Client: The target is the DeoR-like transcriptional repressor C-terminal sensor domain-containing protein from Mesorhizobium: MRHGAAEQPGAEEARAPELTVATNSPGVASALADLPLVELFVLGGRYVRDLGTCVGGDTLAAVAQLGADLYFLGSCGLDASRGVTAFDSAEAEVKRAMAGNSAGIVIVVTNDKLATAAPYRVAAPDAISHLVVDKTAPSPILADFERLGAEIHFA

The starting nanobody is: QVQLQESGGGLVQAGGSLRLSCTTSGFTVNDRQLSWFRQAPGEEREFVGRIELYTGVTRYADSVKGRFTISRDNAKNTFYLQMNSLKTEDTAVYYCAAFDYSPATSYWGQGTQVTVSS

Computed backbone of the complex, before any changes:
Amino acid sequence: MRHGAAEQPGAEEARAPELTVATNSPGVASALADLPLVELFVLGGRYVRDLGTCVGGDTLAAVAQLGADLYFLGSCGLDASRGVTAFDSAEAEVKRAMAGNSAGIVIVVTNDKLATAAPYRVAAPDAISHLVVDKTAPSPILADFERLGAEIHFA
Amino acid sequence: QVQLQESGGGLVQAGGSLRLSCTTSGFTVNDRQLSWFRQAPGEEREFVGRIELYTGVTRYADSVKGRFTISRDNAKNTFYLQMNSLKTEDTAVYYCAAFDYSPATSYWGQGTQVTVSS
Repeated sequence: MRHGAAEQPGAEEARAPELTVATNSPGVASALADLPLVELFVLGGRYVRDLGTCVGGDTLAAVAQLGADLYFLGSCGLDASRGVTAFDSAEAEVKRAMAGNSAGIVIVVTNDKLATAAPYRVAAPDAISHLVVDKTAPSPILADFERLGAEIHFA
Repeated sequence: QVQLQESGGGLVQAGGSLRLSCTTSGFTVNDRQLSWFRQAPGEEREFVGRIELYTGVTRYADSVKGRFTISRDNAKNTFYLQMNSLKTEDTAVYYCAAFDYSPATSYWGQGTQVTVSS
């Protein structure tokens, strides 16, 4: 079973790779809706405009029915001692559930989120599989995540 | 309750081999992300290797690639680290860890000492 929040995995045969994406973001869903090689599952629930995502019990129930190869997680605080954190408790709850149903966690953050922490824990620092950052991200911070087991990718 | 216990550490000459075991209880070895870490005196804990949940794909730190192998035995509920071609730089306390998503923390064993003599 293959799932991801955004990007397709590599390994392919010639034509017609199939990528399955499950998302609680109507924006991501809309962006992917017209892509013919993407099978899309829209995880609904209570939409929170400031988050741009669905949260709550219905969303959690939908997540519980899925397993994913990768979970792509953005809009979070990231710190080597505190790990991955979120600013909203309902947001963090969904993110924890998605992380828990995924084989690997990909953190996608801008430089301003590095070495920051928010009140609600999402994932331990040693649980991050991949970290996608800007080329200008400070090397000492990235070394901390490599030591904790993350593979670094530059966008 | 999740518990992890490492065993198999000891004294070994450089070039030698050891196999570490991590016996788990409170979960099955294929229900959690499982990792090996190590910590040398005066150093911060560092990643050694991980087996990915569901896929079973293994990943290793550059310093141990080709020398260390991770495996699991579901019947024995045990997670292993086979260490070959050991170097004095491999001397450390080795920990197994299981990530738990609620409350988003990792559970750690007590550690087992590996000492590699020249």

Consultant: All structures and binding effects here are computed estimates, untested by experiment.

Client: Numbering each chain sequentially, what happens to affinity when the binder receives L53R and Y101K?

Consultant: Predicted affinity rises, and this design becomes the incumbent. In CDR2, L53 only grazes target S102 and A103, whereas arginine rests against A103 and hydrogen-bonds to the target's G100 backbone. In CDR3, Y101 lies against target A99 and G100. Lysine merely brushes G100, but binder P103 now meets both, along with target I105. The new hydrogen bond may help, though this design cannot separate the two replacements.

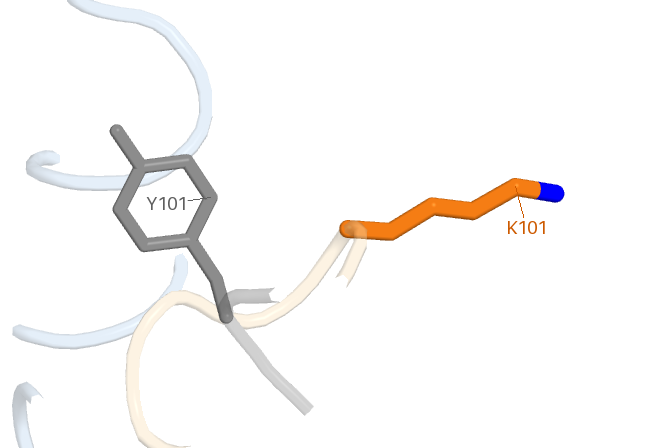
Y101K, with the old side chain gray and the new one orange; target residues, blue in close-ups, are too distant to appear here. In every panel, a dashed line is a polar contact in that particular model; only those that persist from model to model count as bonds in the text.

Client: How do you rate S102W in the binder?

Consultant: Harmful, by prediction, so serine stays. This CDR3 serine hardly reaches target R96. Tryptophan leans against it, but binder P103 loses its contacts with target A99, G100 and I105. The bulky ring may gain its own contact by displacing its neighbor.

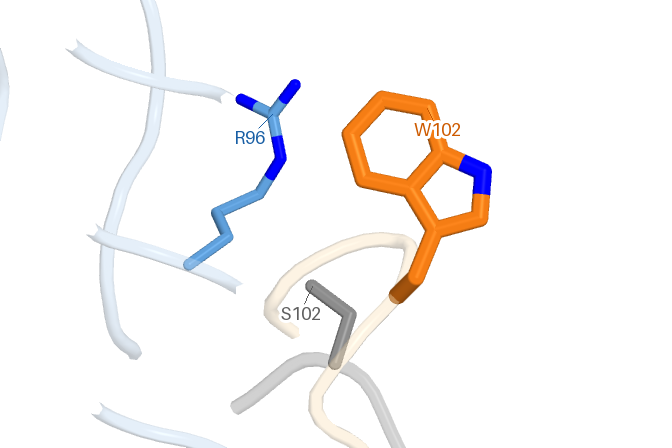
S102W beside target R96.

Client: True or false: the P103L design binds less tightly than the incumbent.

Consultant: False; predicted binding is roughly equal, and proline is kept. Leucine preserves the backbone hydrogen bond with target A124 and the contact with A99, while giving up G100, I105 and A123. Some of that packing therefore seems dispensable.

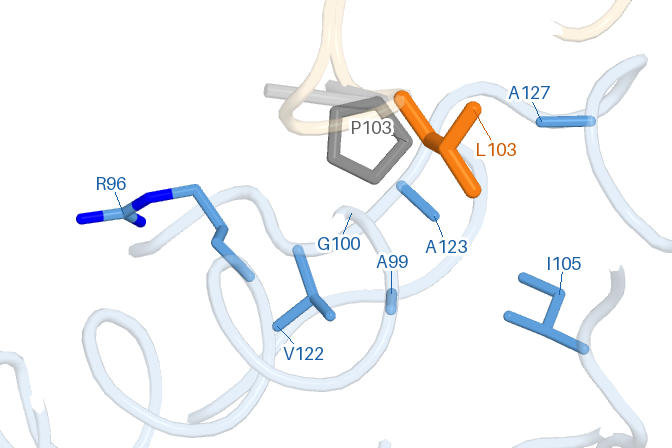
P103L among target R96, A99, G100, I105 and A123.

Client: What do R53N and R59Y together do to affinity?

Consultant: Predicted affinity falls sharply, so both arginines stay. In the incumbent, R53 hydrogen-bonds to the target backbone at G100, while R59 does so at G149 and A150 and lies against target E151. The new design has no reliable pose, so its contacts are unknown. Losing two long, positive hydrogen-bond donors is a plausible cause, but neither can be singled out.

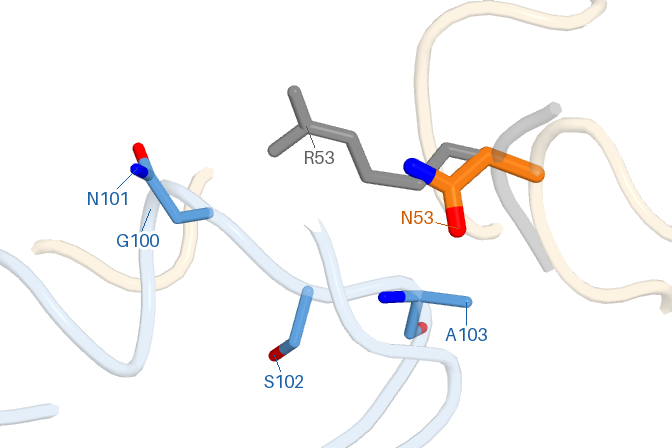
R53N near target G100, N101, S102 and A103.

Client: How would you rate R53K?

Consultant: Neutral, most likely, for predicted binding, and arginine stays. Lysine makes the same hydrogen bond to target G100 and the same contact with A103, although binder A104 loses touch with target R121. Either long, positive side chain appears to serve.

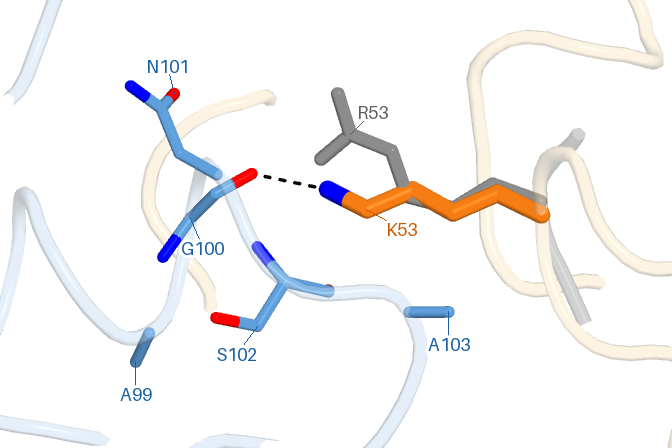
R53K alongside target residues A99 through A103.

Client: True or false: combining R53L with F99M weakens binding relative to the incumbent.

Consultant: True, it is predicted to bind less tightly, and neither replacement is kept. Leucine still touches target A103, but its side chain cannot hydrogen-bond to G100, and binder P103 loses target A99, G100 and I105. In CDR3, methionine contacts target D126 and A127 just as phenylalanine does. That points toward position 53 without clearing methionine.

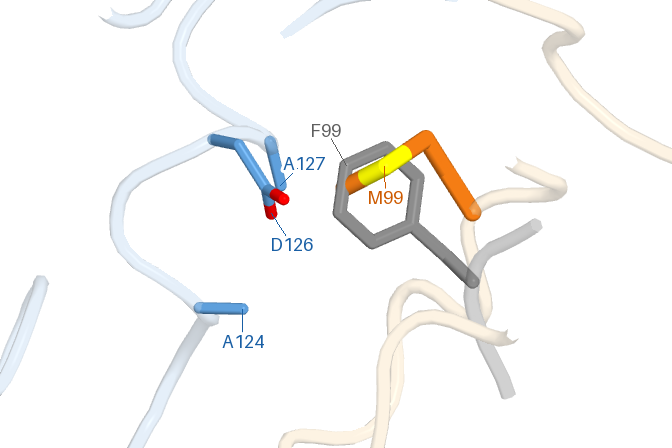
F99M near target A124, D126 and A127.

Client: What is your rating of R53V alone?

Consultant: Harmful to modeled binding, so the incumbent stands. Valine retains the contact with target A103 but lacks the hydrogen bond to G100. Binder P103 also loses target A99 and G100, and binder F99 loses target D126. A long donor at 53 may help seat the nearby CDR3 loop, which would fit lysine being tolerated.

Client: And setting that aside, what happens with R50N and S106N?

Consultant: Predicted affinity falls steeply, and neither is kept. In the incumbent, R50 in CDR2 hydrogen-bonds to the target's G149 backbone, and S106 in CDR3 to target D126. Both bonds are at risk, but without a trustworthy pose or separate replacements, this design cannot show which matters.

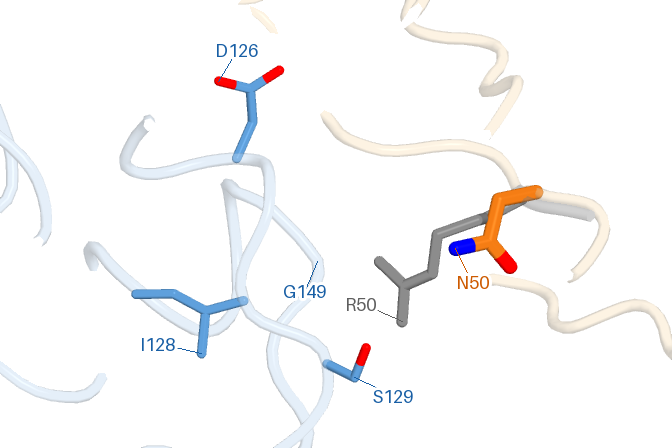
R50N, overlaid on the incumbent's pose, with target D126, I128, S129 and G149.

Client: Returning to R53V, why might its remaining contact be insufficient?

Consultant: Valine is short and nonpolar. It suits an alanine's methyl group but has no side-chain donor for the target's backbone oxygen, which may explain the predicted loss.

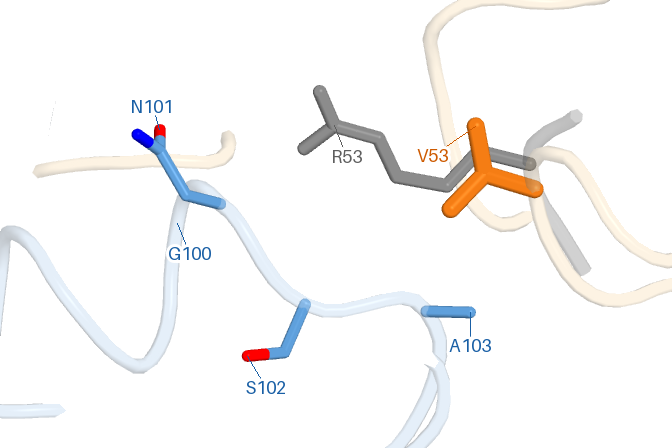
R53V beside target G100, N101, S102 and A103.

Client: True or false: R50N by itself binds less tightly than the incumbent.

Consultant: True, and the predicted loss is large, so R50 stays. Even with binder S106 intact, no dependable pose emerges. Asparagine can donate hydrogen bonds, but it is uncharged and probably too short to reach the target's G149 backbone as arginine does.

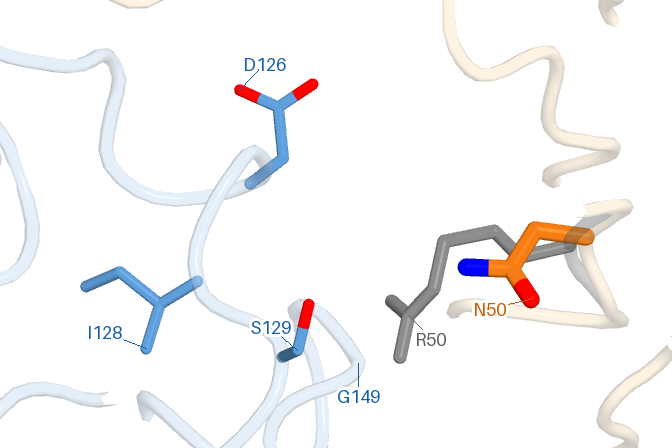
R50N alone, superimposed on the incumbent's pose near target D126, I128, S129 and G149.

Client: What happens to affinity when R50N comes with S106T?

Consultant: Computed affinity again drops far below the incumbent's, and the design is set aside. Threonine retains the hydroxyl that serine offers target D126, yet the binder cannot be placed with confidence. Since R50N alone does comparable damage, this says little about position 106.

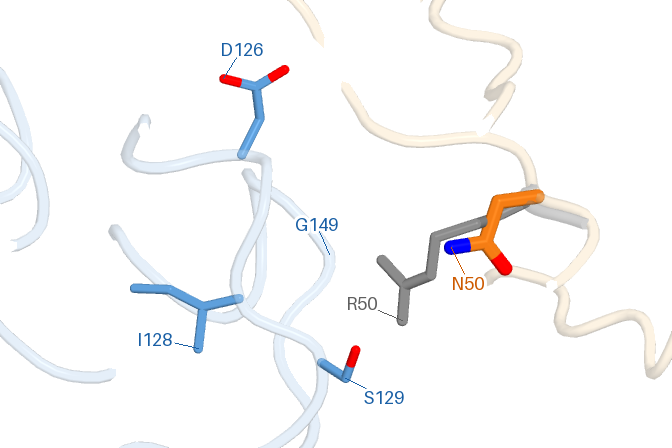
R50N from the design with S106T, overlaid near target D126, I128, S129 and G149.

Client: How do you rate R59G?

Consultant: Harmful, according to the prediction, so it is not kept. Glycine has no side chain to replace arginine's hydrogen bonds to the target backbone at G149 and A150, or its contact with E151. Binder R50 gains a bond to the target's I128 backbone, apparently too little to compensate.

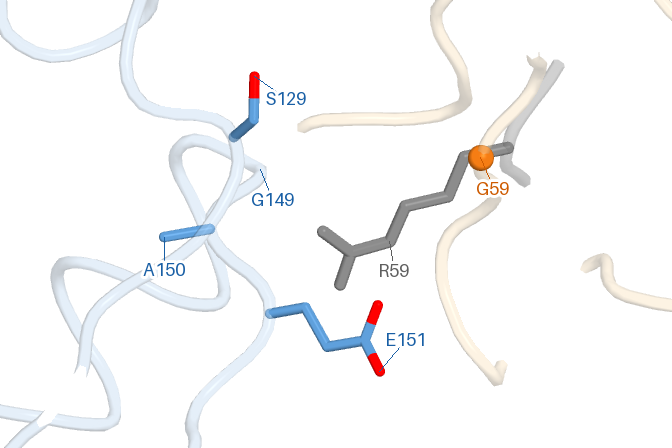
R59G with target S129, G149, A150 and E151.

Client: True or false: R53L with A104P binds less tightly than the incumbent.

Consultant: True, modeled binding is weaker, and the incumbent remains. Proline extends the CDR3 alanine's contact with target R121 to V122 and A123. However, leucine makes no steady contact in place of arginine's with target G100 and A103, and binder P103 loses target A99, G100 and I105. Either replacement could contribute.

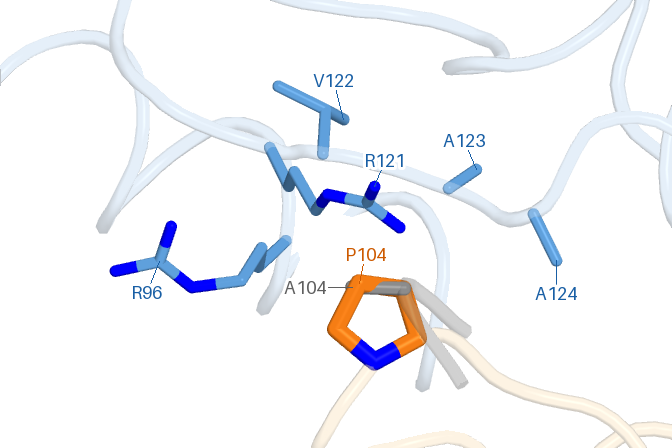
A104P near target R96 and R121 through A124.

Client: What happens to affinity with F99L?

Consultant: Predicted affinity rises, making this the incumbent. Phenylalanine touches target D126 and A127, while leucine keeps only A127. Binder Q33 gains a hydrogen bond to the target's D126 backbone, and binder P103 trades target I105 and A123 for R96. A smaller nonpolar side chain may let its neighbors settle more favorably.

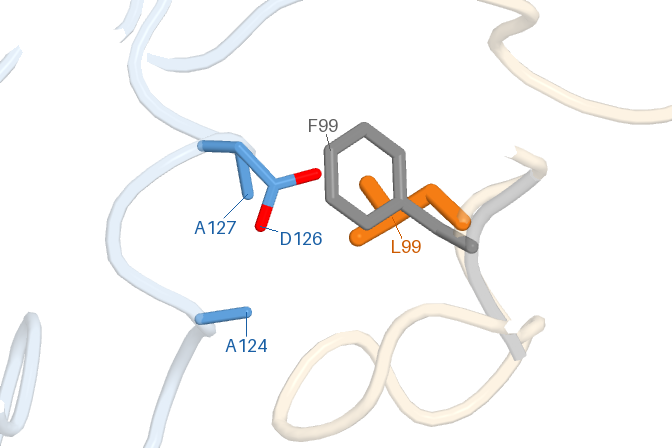
F99L beside target A124, D126 and A127.

Client: How would you rate L99V?

Consultant: Beneficial, the prediction suggests, and valine joins the incumbent. It touches target D126 as well as A127, and binder framework residue W108 also comes against D126. Binder E46 loses its contact with target R147, and binder R59 its bond to target A150. Compact, branched valine seems to fit well enough to outweigh those losses.

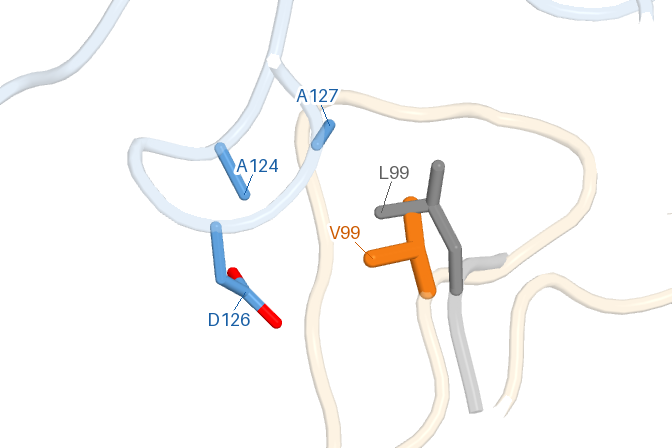
L99V with target A124, D126 and A127.

Client: True or false: A104P alone weakens this incumbent's binding.

Consultant: True, it is expected to bind less tightly, so alanine stays. Alanine touches target R121 and forms a backbone hydrogen bond with V122. Proline touches more of the target, covering R96, R121, V122 and A123, but lacks a backbone NH, and that bond disappears. Binder R50 also loses its bond to target D126, and binder P103 loses target R96 and A99. Backbone pairing appears to matter more than added packing.

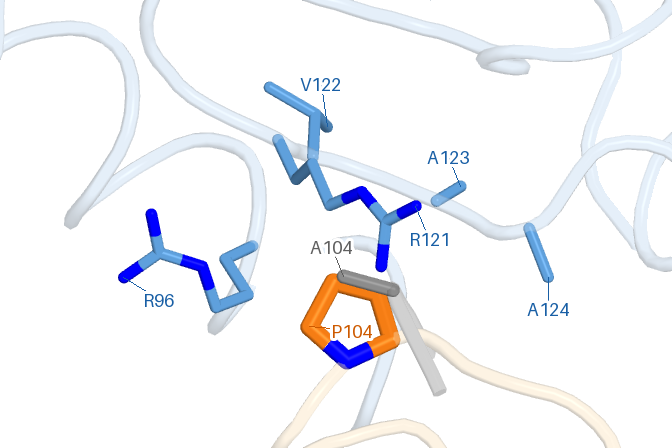
A104P among target R96, R121, V122, A123 and A124.

Client: What does R50E do to affinity?

Consultant: Predicted affinity plunges, and arginine is retained. In the incumbent it hydrogen-bonds to the target backbone at D126, I128 and G149. The glutamate design yields no credible pose. Its carboxylate cannot donate those bonds and would probably be repelled by the backbone oxygens and nearby target D126.

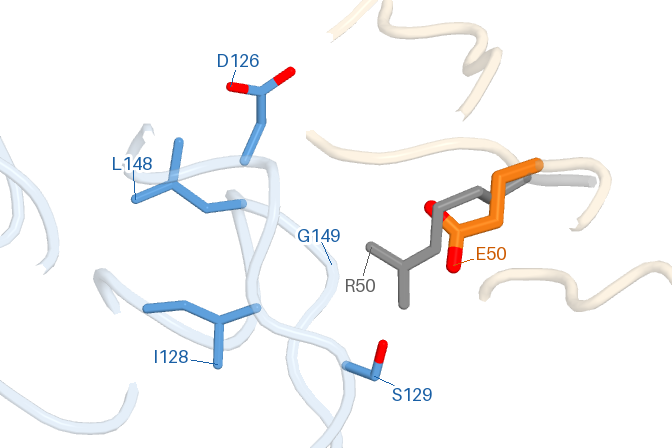
R50E, laid onto the incumbent's pose, with target D126, I128, S129, L148 and G149.

Client: How do you rate R53S together with P103Y?

Consultant: Harmful to predicted binding, so neither is carried forward. R53 only skims the target in this incumbent, as does serine. Tyrosine keeps proline's backbone bond with target A124, loses R96, and adds I105, A123, A127 and a hydrogen bond to the target's S102 backbone. Binder W108 loses target D126. With so much gained, the contacts do not readily explain the result.

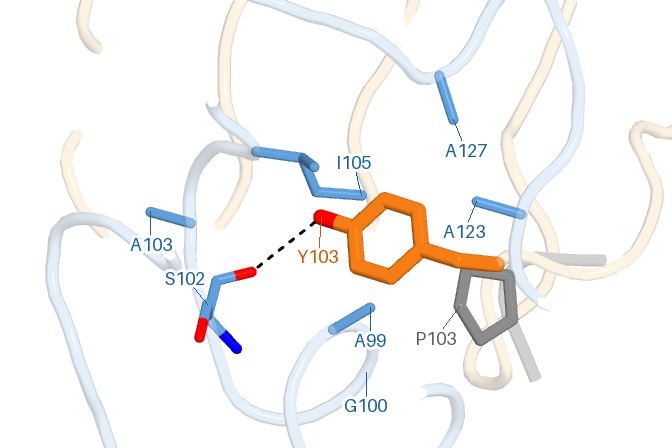
P103Y among target A99, G100, S102, I105, A123 and A127.

Client: True or false: V99E binds less tightly than the incumbent.

Consultant: True, by a wide predicted margin, so valine stays. Glutamate keeps the contact with target A127 but loses D126, as does binder W108. Placing a negative charge beside that aspartate probably brings both repulsion and a cost for shedding water.

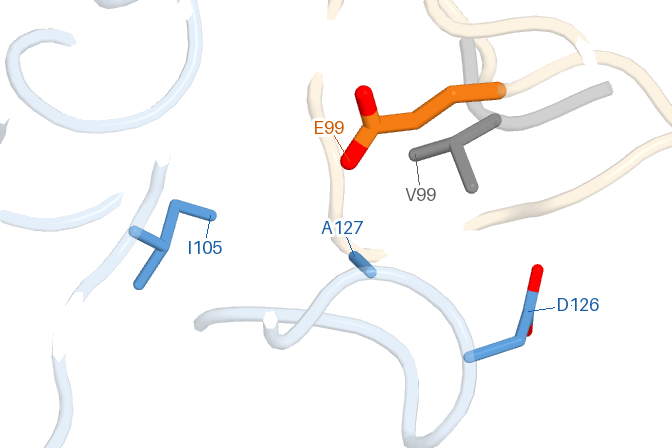
V99E near target I105, D126 and A127.

Client: Which design is best overall?

Consultant: The one carrying L53R, F99V and Y101K, predicted to bind far better than the start, with a confidently modeled interface: QVQLQESGGGLVQAGGSLRLSCTTSGFTVNDRQLSWFRQAPGEEREFVGRIERYTGVTRYADSVKGRFTISRDNAKNTFYLQMNSLKTEDTAVYYCAAVDKSPATSYWGQGTQVTVSS

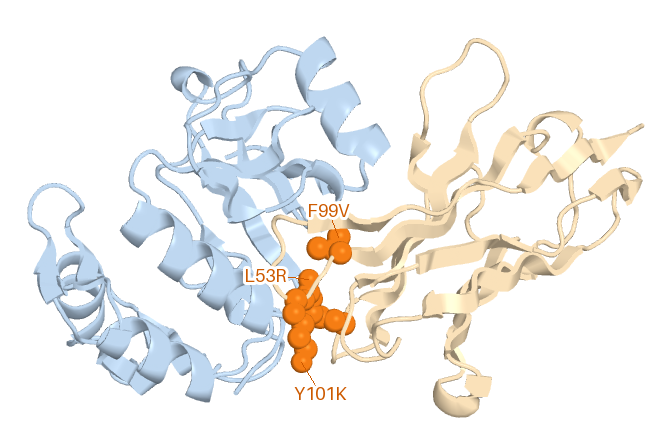
The final complex, with the target pale blue, the binder pale orange and side chains differing from the start as orange spheres.

Client: What does this target want from a binder?

Consultant: The predictions favor long, positive CDR2 side chains that can donate hydrogen bonds to the target's backbone: above all R50, then R59, with arginine or lysine at 53, although that contact is faint in the final model. In CDR3 they favor compact, nonpolar valine at 99, serine over tryptophan at 102, proline or leucine at 103, and alanine at 104, the last two positions pairing with the target backbone at A124 and V122.

Around these, binder Q33, F37, S106 and W108 engage target D126, while binder E44 forms a salt bridge and F47 a backbone bond with target R147, though no design isolates their contributions. The predictions argue against acidic residues at 50 or 99, shortening R50 or R59, valine at 53, and proline at 104.